Side chain substitutions in a minibinder for an Rrf2 family regulator

The target is an Rrf2 family transcriptional regulator from Bacteroidota.

Target sequence: MISKACKYGIRAAVFVASQADKNQKLNVKEIAREVDAPEAFTAKILQVLNKHRIITSLKGPYGGFYIEDFQLEQPVINIVNAIDGMAVFHECGLGLKRCAELHPCPMHDKFKAARETLRQVFQETTIRQLASALQEGTSFINNLS

Starting binder sequence: GVMERIRKYLNGKTGKEHEAVSMLSIIAASETKDPDDKAMFVTIYFLAMFKEIEKEYQEAQNQ

The predicted pose of the binder on its target:
């Protein structure tokens, strides 16, 4: 449903967020190692996230990427919007568009419902909530109320 | 706990299995009204998604 780049962007933001309590700034190499991605690809993702103010970068020898408290309250959907835009949540996807136009297959309504649920989850889940739940072993109960 | 059991389950799976788990989890979340069960399926969705990209990177390193 969402692109590979969006998946990496979410993973990277969650990792940076997990270090927020330590006031730790992270370089591209550290982030790439943690998310298991190439450094050049990770750098491009981080540049997009920084441009859209989802994360913050500081230049210099004590610089790096970090996330501020107000940025932790951003919904995860902002990462998807920054990297791919919002079309993924409103269309059947280009690969499935012809299938929906010809006639809905038996799974069409299930995929449409799943896509809408994913959009709602990404809109209602903050970066803080996702990082906390995955780090501390708690579920997203409050994210679904 | 439950999260640790989910992580152990996902560690033994392939990237294709992770992709399938994430899709099934979000479908299940869309059909579940119990907020605790829905939260569980959403959590599994994100865990499986992160494992999927981890496995793809590892496979690329072996080429």
């Amino acid at each position: 449903m969402i692109s590979k780049a969006c998946k990496y962007g979410i993973r990277a933001a969650v990792f940076v967020a997990s270090q927020a309590d330590k006031n730790q700034k992270l370089n591209v190499k550290e982030i790439a190692r943690e998310v298991d991605a190439p450094e050049a690809f990770t750098a491009k993702i981080l540049q997009v996230l920084n441009k859209h103010r989802i994360i913050t970068s500081l230049k210099g020898p004590y610089g790096g990427f970090y996330i501020e408290d107000f940025q932790l309250e951003q919904p995860v959907i902002n990462i998807v919007n920054a990297i791919d835009g919002m079309a993924v949540f409103h269309e059947c996807g280009l690969g499935l568009k012809r299938c929906a136009e010809l006639h809905p297959c038996p799974m069409h309504d299930k995929f449409k419902a799943a896509r809408e649920t994913l959009r709602q989850v990404f809109q209602e889940t903050t970066i803080r909530q996702l990082a906390s739940a995955l780090q501390e072993g708690t579920s997203f109960i409050n994210n679904l109320s | 706990g439950v999260m640790e059991r989910i992580r152990k389950y996902l560690n033994g799976k392939t990237g294709k299995e992770h992709e399938a788990v994430s899709m099934l989890s979000i479908i299940a979340a869309s059909e579940t009204k119990d907020p605790d069960d829905k939260a569980m399926f959403v959590t599994i969705y994100f865990l499986a998604m992160f494992k999927e990209i981890e496995k793809e990177y590892q496979e690329a390193q072996n080429q």

All structures and binding effects here are model predictions, so experiments might show otherwise.

Does the binder substitution I53W improve affinity over the starting design, our first baseline?

Prediction: No, modelled affinity drops. I53, on the binder's third helix, rests against target K7, Y8 and R11 and makes a backbone hydrogen bond to Y8. Tryptophan only grazes target R11 and V35, which suggests that its ring is too bulky for this site. The baseline stays.

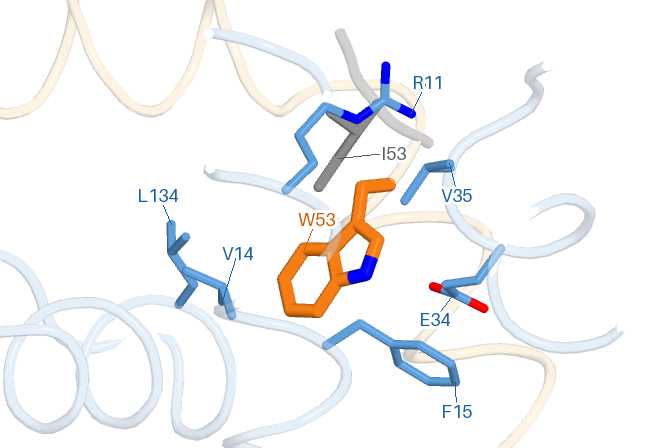
I53W near target R11 and V35, with the old binder laid onto the new pose, the old side chain gray, the new one orange and target residues blue. Dashes in these pictures mark polar contacts in a single prediction; some don't hold up in repeat predictions, and the text doesn't count them.

How does the A39S variant bind compared with the baseline?

Prediction: It is expected to bind about as well. On the third helix, A39 lies against target F140 and I141, while serine hydrogen bonds to their backbone. Trading a small nonpolar contact for a polar one seems to gain nothing, and alanine stays.

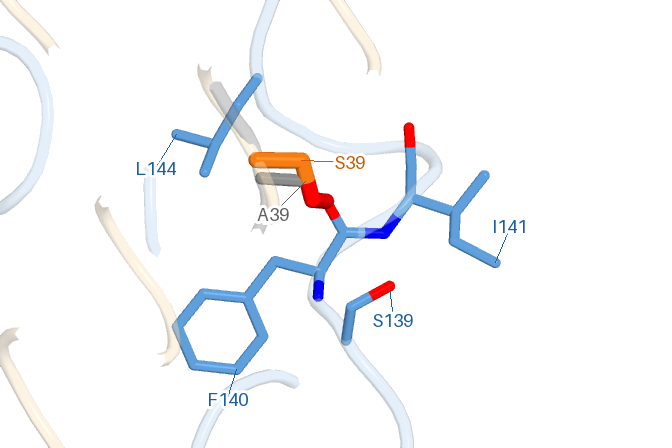
A39S beside target S139, F140, I141 and L144.

Should we expect K38G with E56R to boost binding?

Prediction: No, expect a steep decline. In the baseline, binder K38 brushes target T117 and binder E56 forms a salt bridge with target K4. The variant cannot be placed reliably on the target. Arginine may repel K4 and glycine may loosen the third helix, but this step cannot separate the two. Neither is kept.

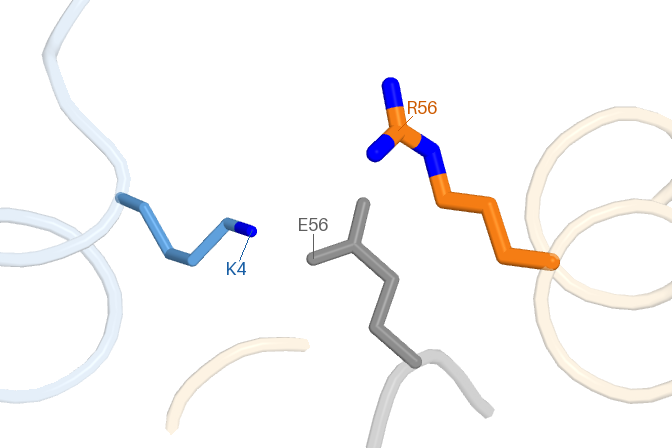
E56R near target K4, with the variant laid onto the earlier design's pose.

Would L10K be a setback for this binder?

Prediction: No, predicted binding improves. Neither leucine nor lysine at this first-helix position holds a lasting contact with the target. The binder shifts its pose, but the contacts do not explain the gain. L10K enters the baseline.

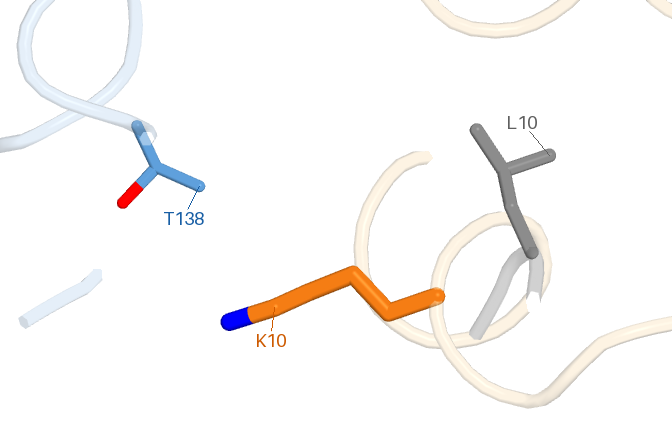
L10K with target T138.

Would a variant with E31Q and I53V bind less well than the baseline?

Prediction: Yes, it is expected to bind less well. E31, on the binder's second helix, forms a salt bridge with target K110, which neutral glutamine hardly reaches. Valine at 53 still meets target K7 and Y8 but loses R11 and the backbone hydrogen bond. Either loss could matter, and both substitutions are dropped.

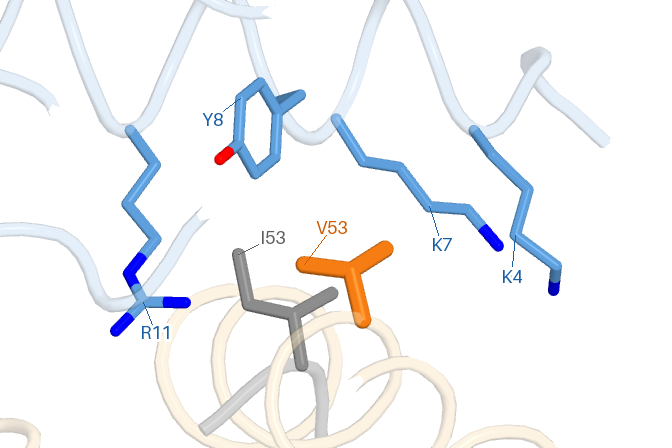
I53V among target K4, K7, Y8 and R11.

Is F46N an upgrade over the baseline?

Prediction: No, it is a large downgrade in computed binding. F46, midway along the third helix, sits against target V121, F122 and L130. With asparagine, no dependable pose emerges, probably because a small polar amide cannot cover this hydrophobic patch. F46 stays.

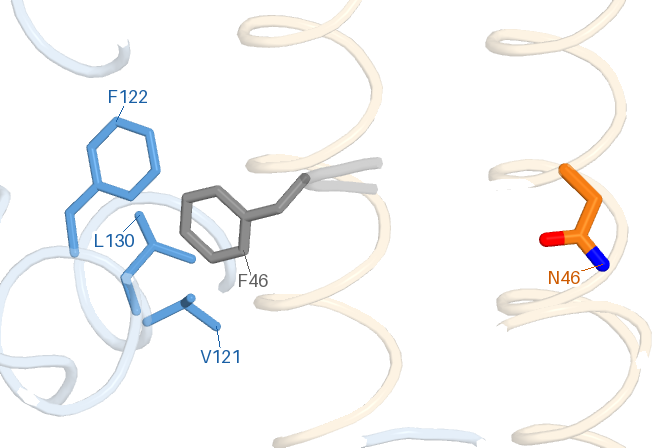
F46N near target V121, F122 and L130, with the variant laid onto the earlier design's pose.

Can you tell whether I6V improves affinity?

Prediction: Computed affinity falls. Neither residue at this first-helix position touches the target consistently, although binder I26 loses its contact with target T117. The effect may be indirect, with the shorter side chain altering how the binder's helices fit together. I6 is retained.

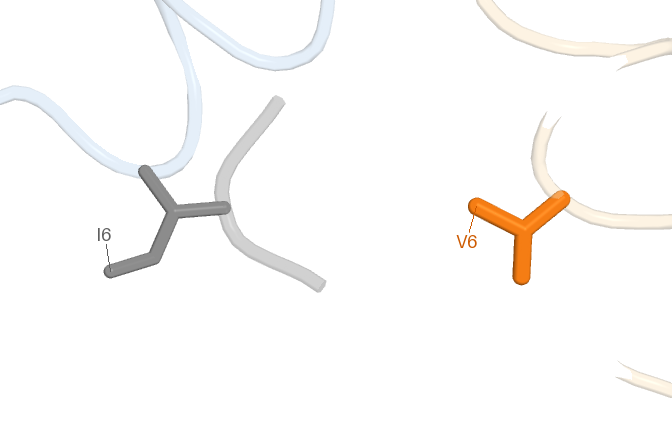
I6V, with the old binder laid onto the new pose and no target residue close enough to draw.

How does a variant with T43Q and I53L compare with the baseline?

Prediction: It binds more tightly in the model. Binder T43 leans on target F140, whereas glutamine skims target A133, L134 and G137. Leucine at 53 keeps target K7 and Y8, exchanges R11 for K4 and gives up the backbone hydrogen bond. Elsewhere, binder K10 now lies against target I141 and hydrogen bonds to its backbone, and binder F46 reaches target L134, while binder I26 leaves target T117. The gain may come from these distant adjustments, and neither substitution can be credited alone. Both join the baseline.

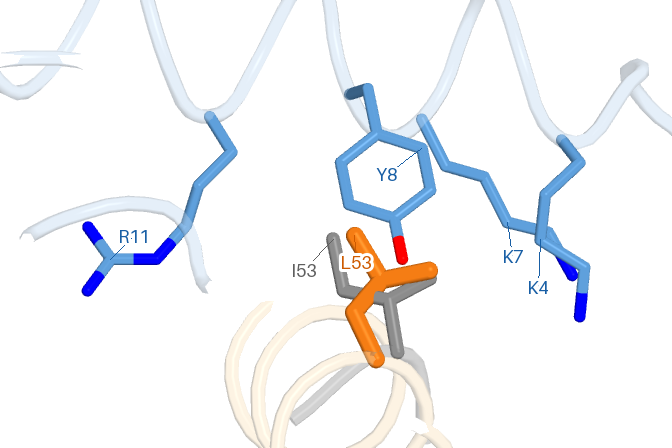
I53L among target K4, K7, Y8 and R11.

Is K10L likely to boost binding in this new baseline?

Prediction: No, expect a sharp decline. Binder K10 hydrogen bonds to the backbone of target I141 and L144, which a leucine side chain cannot do. L10 makes no stable contact and the pose shifts. Binder I6 and Y9 lose target I141, and binder M40 loses target F140, although binder L53 gains target R11. Lysine appears to hold the first helix against the end of the target chain, and it stays.

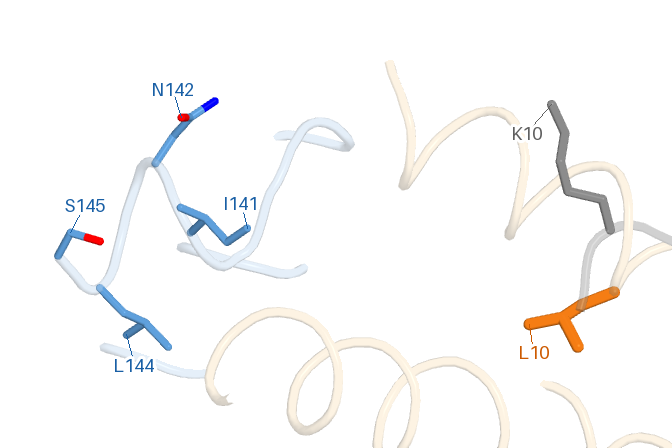
K10L beside target I141, N142, L144 and S145.

Would A29T with V42F set the binder back?

Prediction: Yes, modelled binding worsens greatly. Binder A29 only grazes target T117, while binder V42 nestles against target V121. The variant has no trustworthy pose from which to read new contacts. Phenylalanine may crowd the interface, or β-branched threonine may strain the second helix. The baseline is unchanged.

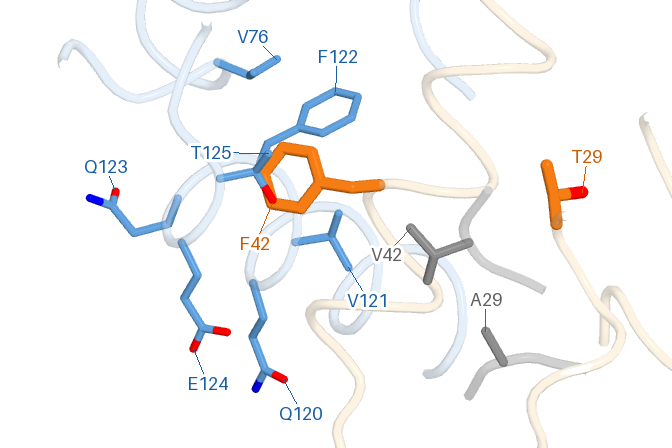
V42F and A29T near target Q120, V121 and F122, with the variant laid onto the earlier design's pose.

Would the K38M variant bind less well than the baseline?

Prediction: Yes, it is expected to bind far less well. The light touch of binder K38 on target T117 does not explain why methionine leaves the binder without a reliable pose. Both variants lacking this lysine fare badly, so its charge may matter in a way the contacts do not show. K38 stays.

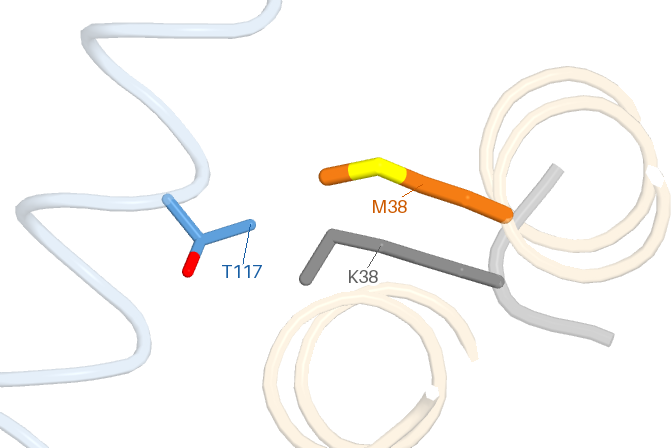
K38M near target T117.

Is I26L with F46D an upgrade for binding?

Prediction: No, it is a severe predicted downgrade. Binder I26 contacts target L118, and binder F46 now covers target V121, F122, L130 and L134. No convincing pose is found for the variant. Burying aspartate's charge there should be costly, in line with F46N, though I26L may contribute. Neither is carried forward.

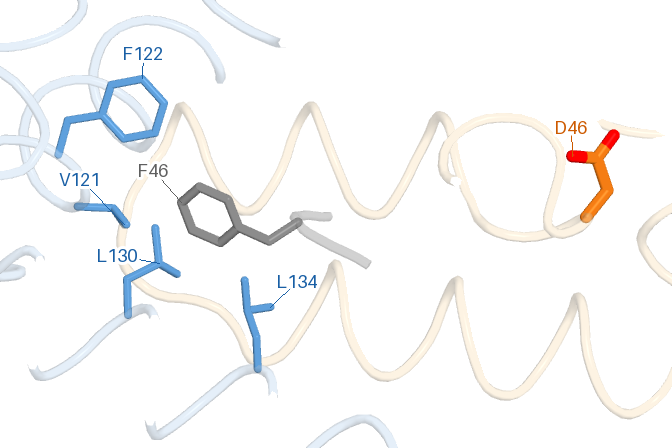
F46D near target V121, F122, L130 and L134, with the variant laid onto the earlier design's pose.

Do Y45L and E52F together improve affinity?

Prediction: No, modelled affinity drops steeply. The ring of binder Y45 lies on target L118 and F122, whereas leucine just brushes target M1 and L118. Binder E52 forms salt bridges with target K4 and K7, which phenylalanine trades for a faint touch on target I141. Binder I6 and Y9 lose I141, and binder K10 loses its hydrogen bond there. A new salt bridge from binder E19 to target K7, and contacts from binder I26 to target A114 and T117, apparently cannot compensate. The baseline stands.

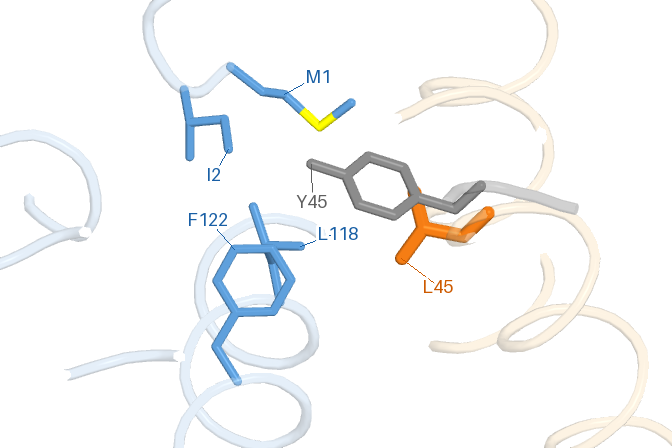
Y45L among target M1, I2, L118 and F122.

How does a variant with K10M and Y45Q bind relative to the baseline?

Prediction: It is computed to bind more weakly. Methionine rests on target I141 and L144 but lacks lysine's hydrogen bonds to their backbone, and glutamine scarcely reaches target L118 and F122, which tyrosine covers. Binder I6 and Y9 again lose target I141, although binder R7 gains a hydrogen bond to the backbone of target L144. Either substitution could be responsible, and neither is kept.

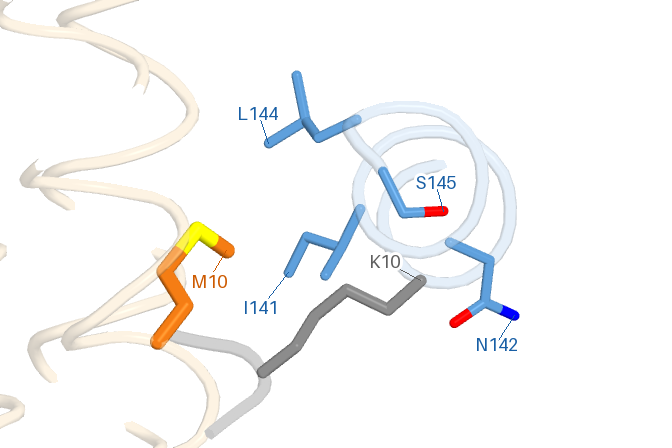
K10M beside target I141, N142, L144 and S145.

Should we expect a boost from M49V with Y57K?

Prediction: No, expect a large decline. Binder M49 spans target K7 and I10, while the shorter valine reaches only K7. Binder Y57 lies over target D36 and A37, but lysine finds no lasting partner, despite the negative charge of D36. Binder F46 and F50 also lose target L134 and V14, respectively. Thinner packing along the third helix is a plausible cause, and the pair is set aside.

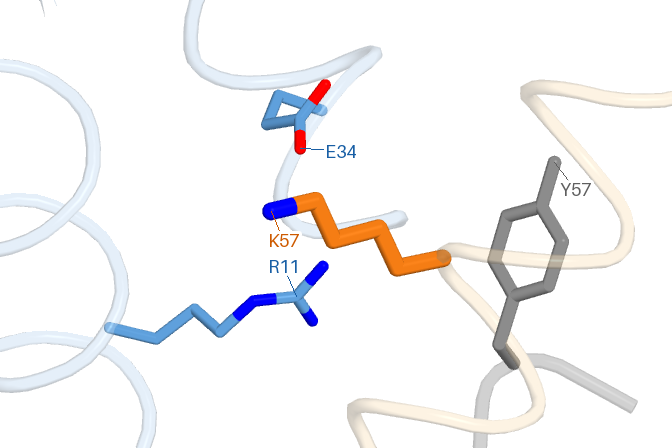
Y57K near target R11 and E34, with the old binder laid onto the new pose.

Would G12A with Q43I be a move backward?

Prediction: No, predicted binding moves forward. Isoleucine settles against target A133, which glutamine only skims, and binder F46 gains target I10. Position 12, in a binder loop, has no persistent target contact before or after. A nonpolar residue at 43 may suit this surface, and alanine may stiffen the loop, but their shares are unknown. Both enter the baseline.

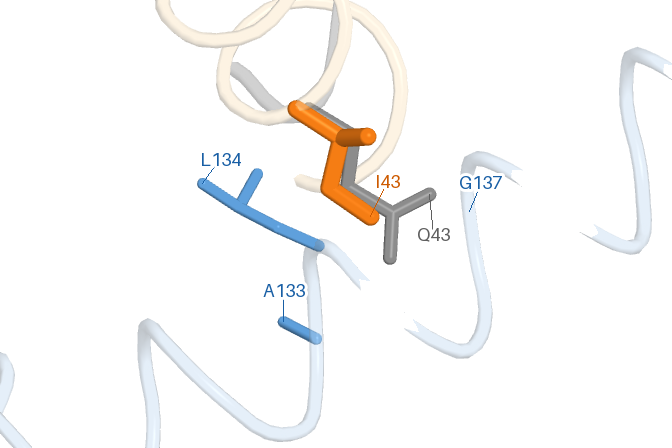
Q43I beside target A133, L134 and G137.

Would the E56D variant bind less well than the baseline?

Prediction: No, it is expected to bind about as well. Aspartate keeps the salt bridge that glutamate makes with target K4, and binder E52 adds packing against target K7. Charge seems to matter more than length here. The baseline keeps E56.

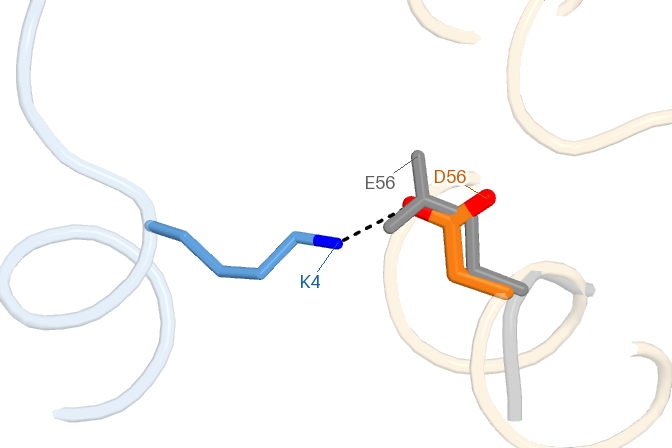
E56D beside target K4.

Is I27E with S30R an upgrade over the baseline?

Prediction: No, it is a downgrade in modelled binding. Binder I27 sits against target F111, while glutamate holds no regular contact. Arginine at 30 meets target A113 and T117, as serine does. Binder M23 also loses target F111, and the salt bridge from binder E31 to target K110 disappears. A charge probably suits the aromatic F111 poorly, though arginine's bulk may also count. Neither is kept.

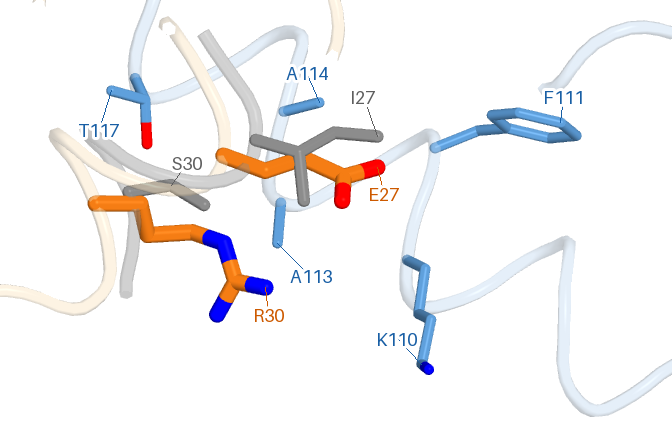
S30R and I27E near target K110, F111, A113 and T117.

The best design overall differs from the start by L10K, G12A, T43I and I53L. It is predicted to bind far better than the start, with a confidently modelled interface.

Final binder sequence: GVMERIRKYKNAKTGKEHEAVSMLSIIAASETKDPDDKAMFVIIYFLAMFKELEKEYQEAQNQ

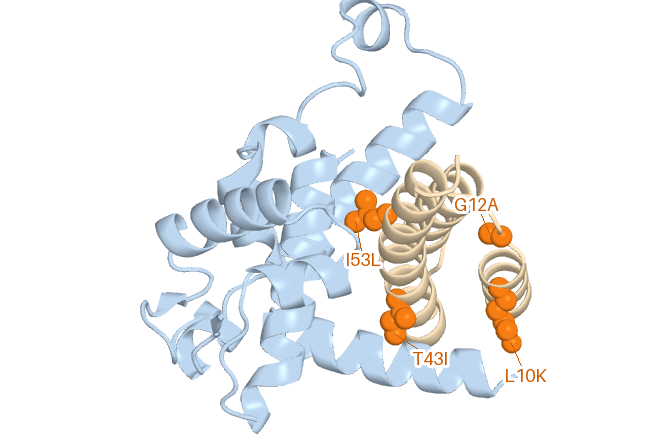
The whole final complex, with the target pale blue, the binder pale orange and side chains that differ from the start as orange spheres.

The predictions favor a binder whose third helix presents a broad hydrophobic face. At its center, aromatic F46 covers target I10, V121, F122, L130 and L134, flanked by binder Y45 on target L118 and F122 and binder F50 on target I10, R11, V14 and L134. Nonpolar V42, I43, L47, M49 and L53 fill out that face, and binder Y57 covers target D36 to P38. On the second helix, nonpolar M23, I26 and I27 meet target F111 and L118.

Around this core, the predictions favor acidic binder residues at 31, 52 and 56, facing target K110, K7 and K4, respectively. They also favor lysine at binder position 10, to hydrogen bond with the backbone of target I141 and L144, and keeping binder I6 and K38. They disfavor polar or charged residues at 46, tryptophan at 53 and leucine at 10. Less certainly, since the evidence comes from paired substitutions, they argue against extra bulk at 42, a shorter side chain at 49, a charge at 27, and giving up the rings at 45 and 57 or the acids facing the target's lysines.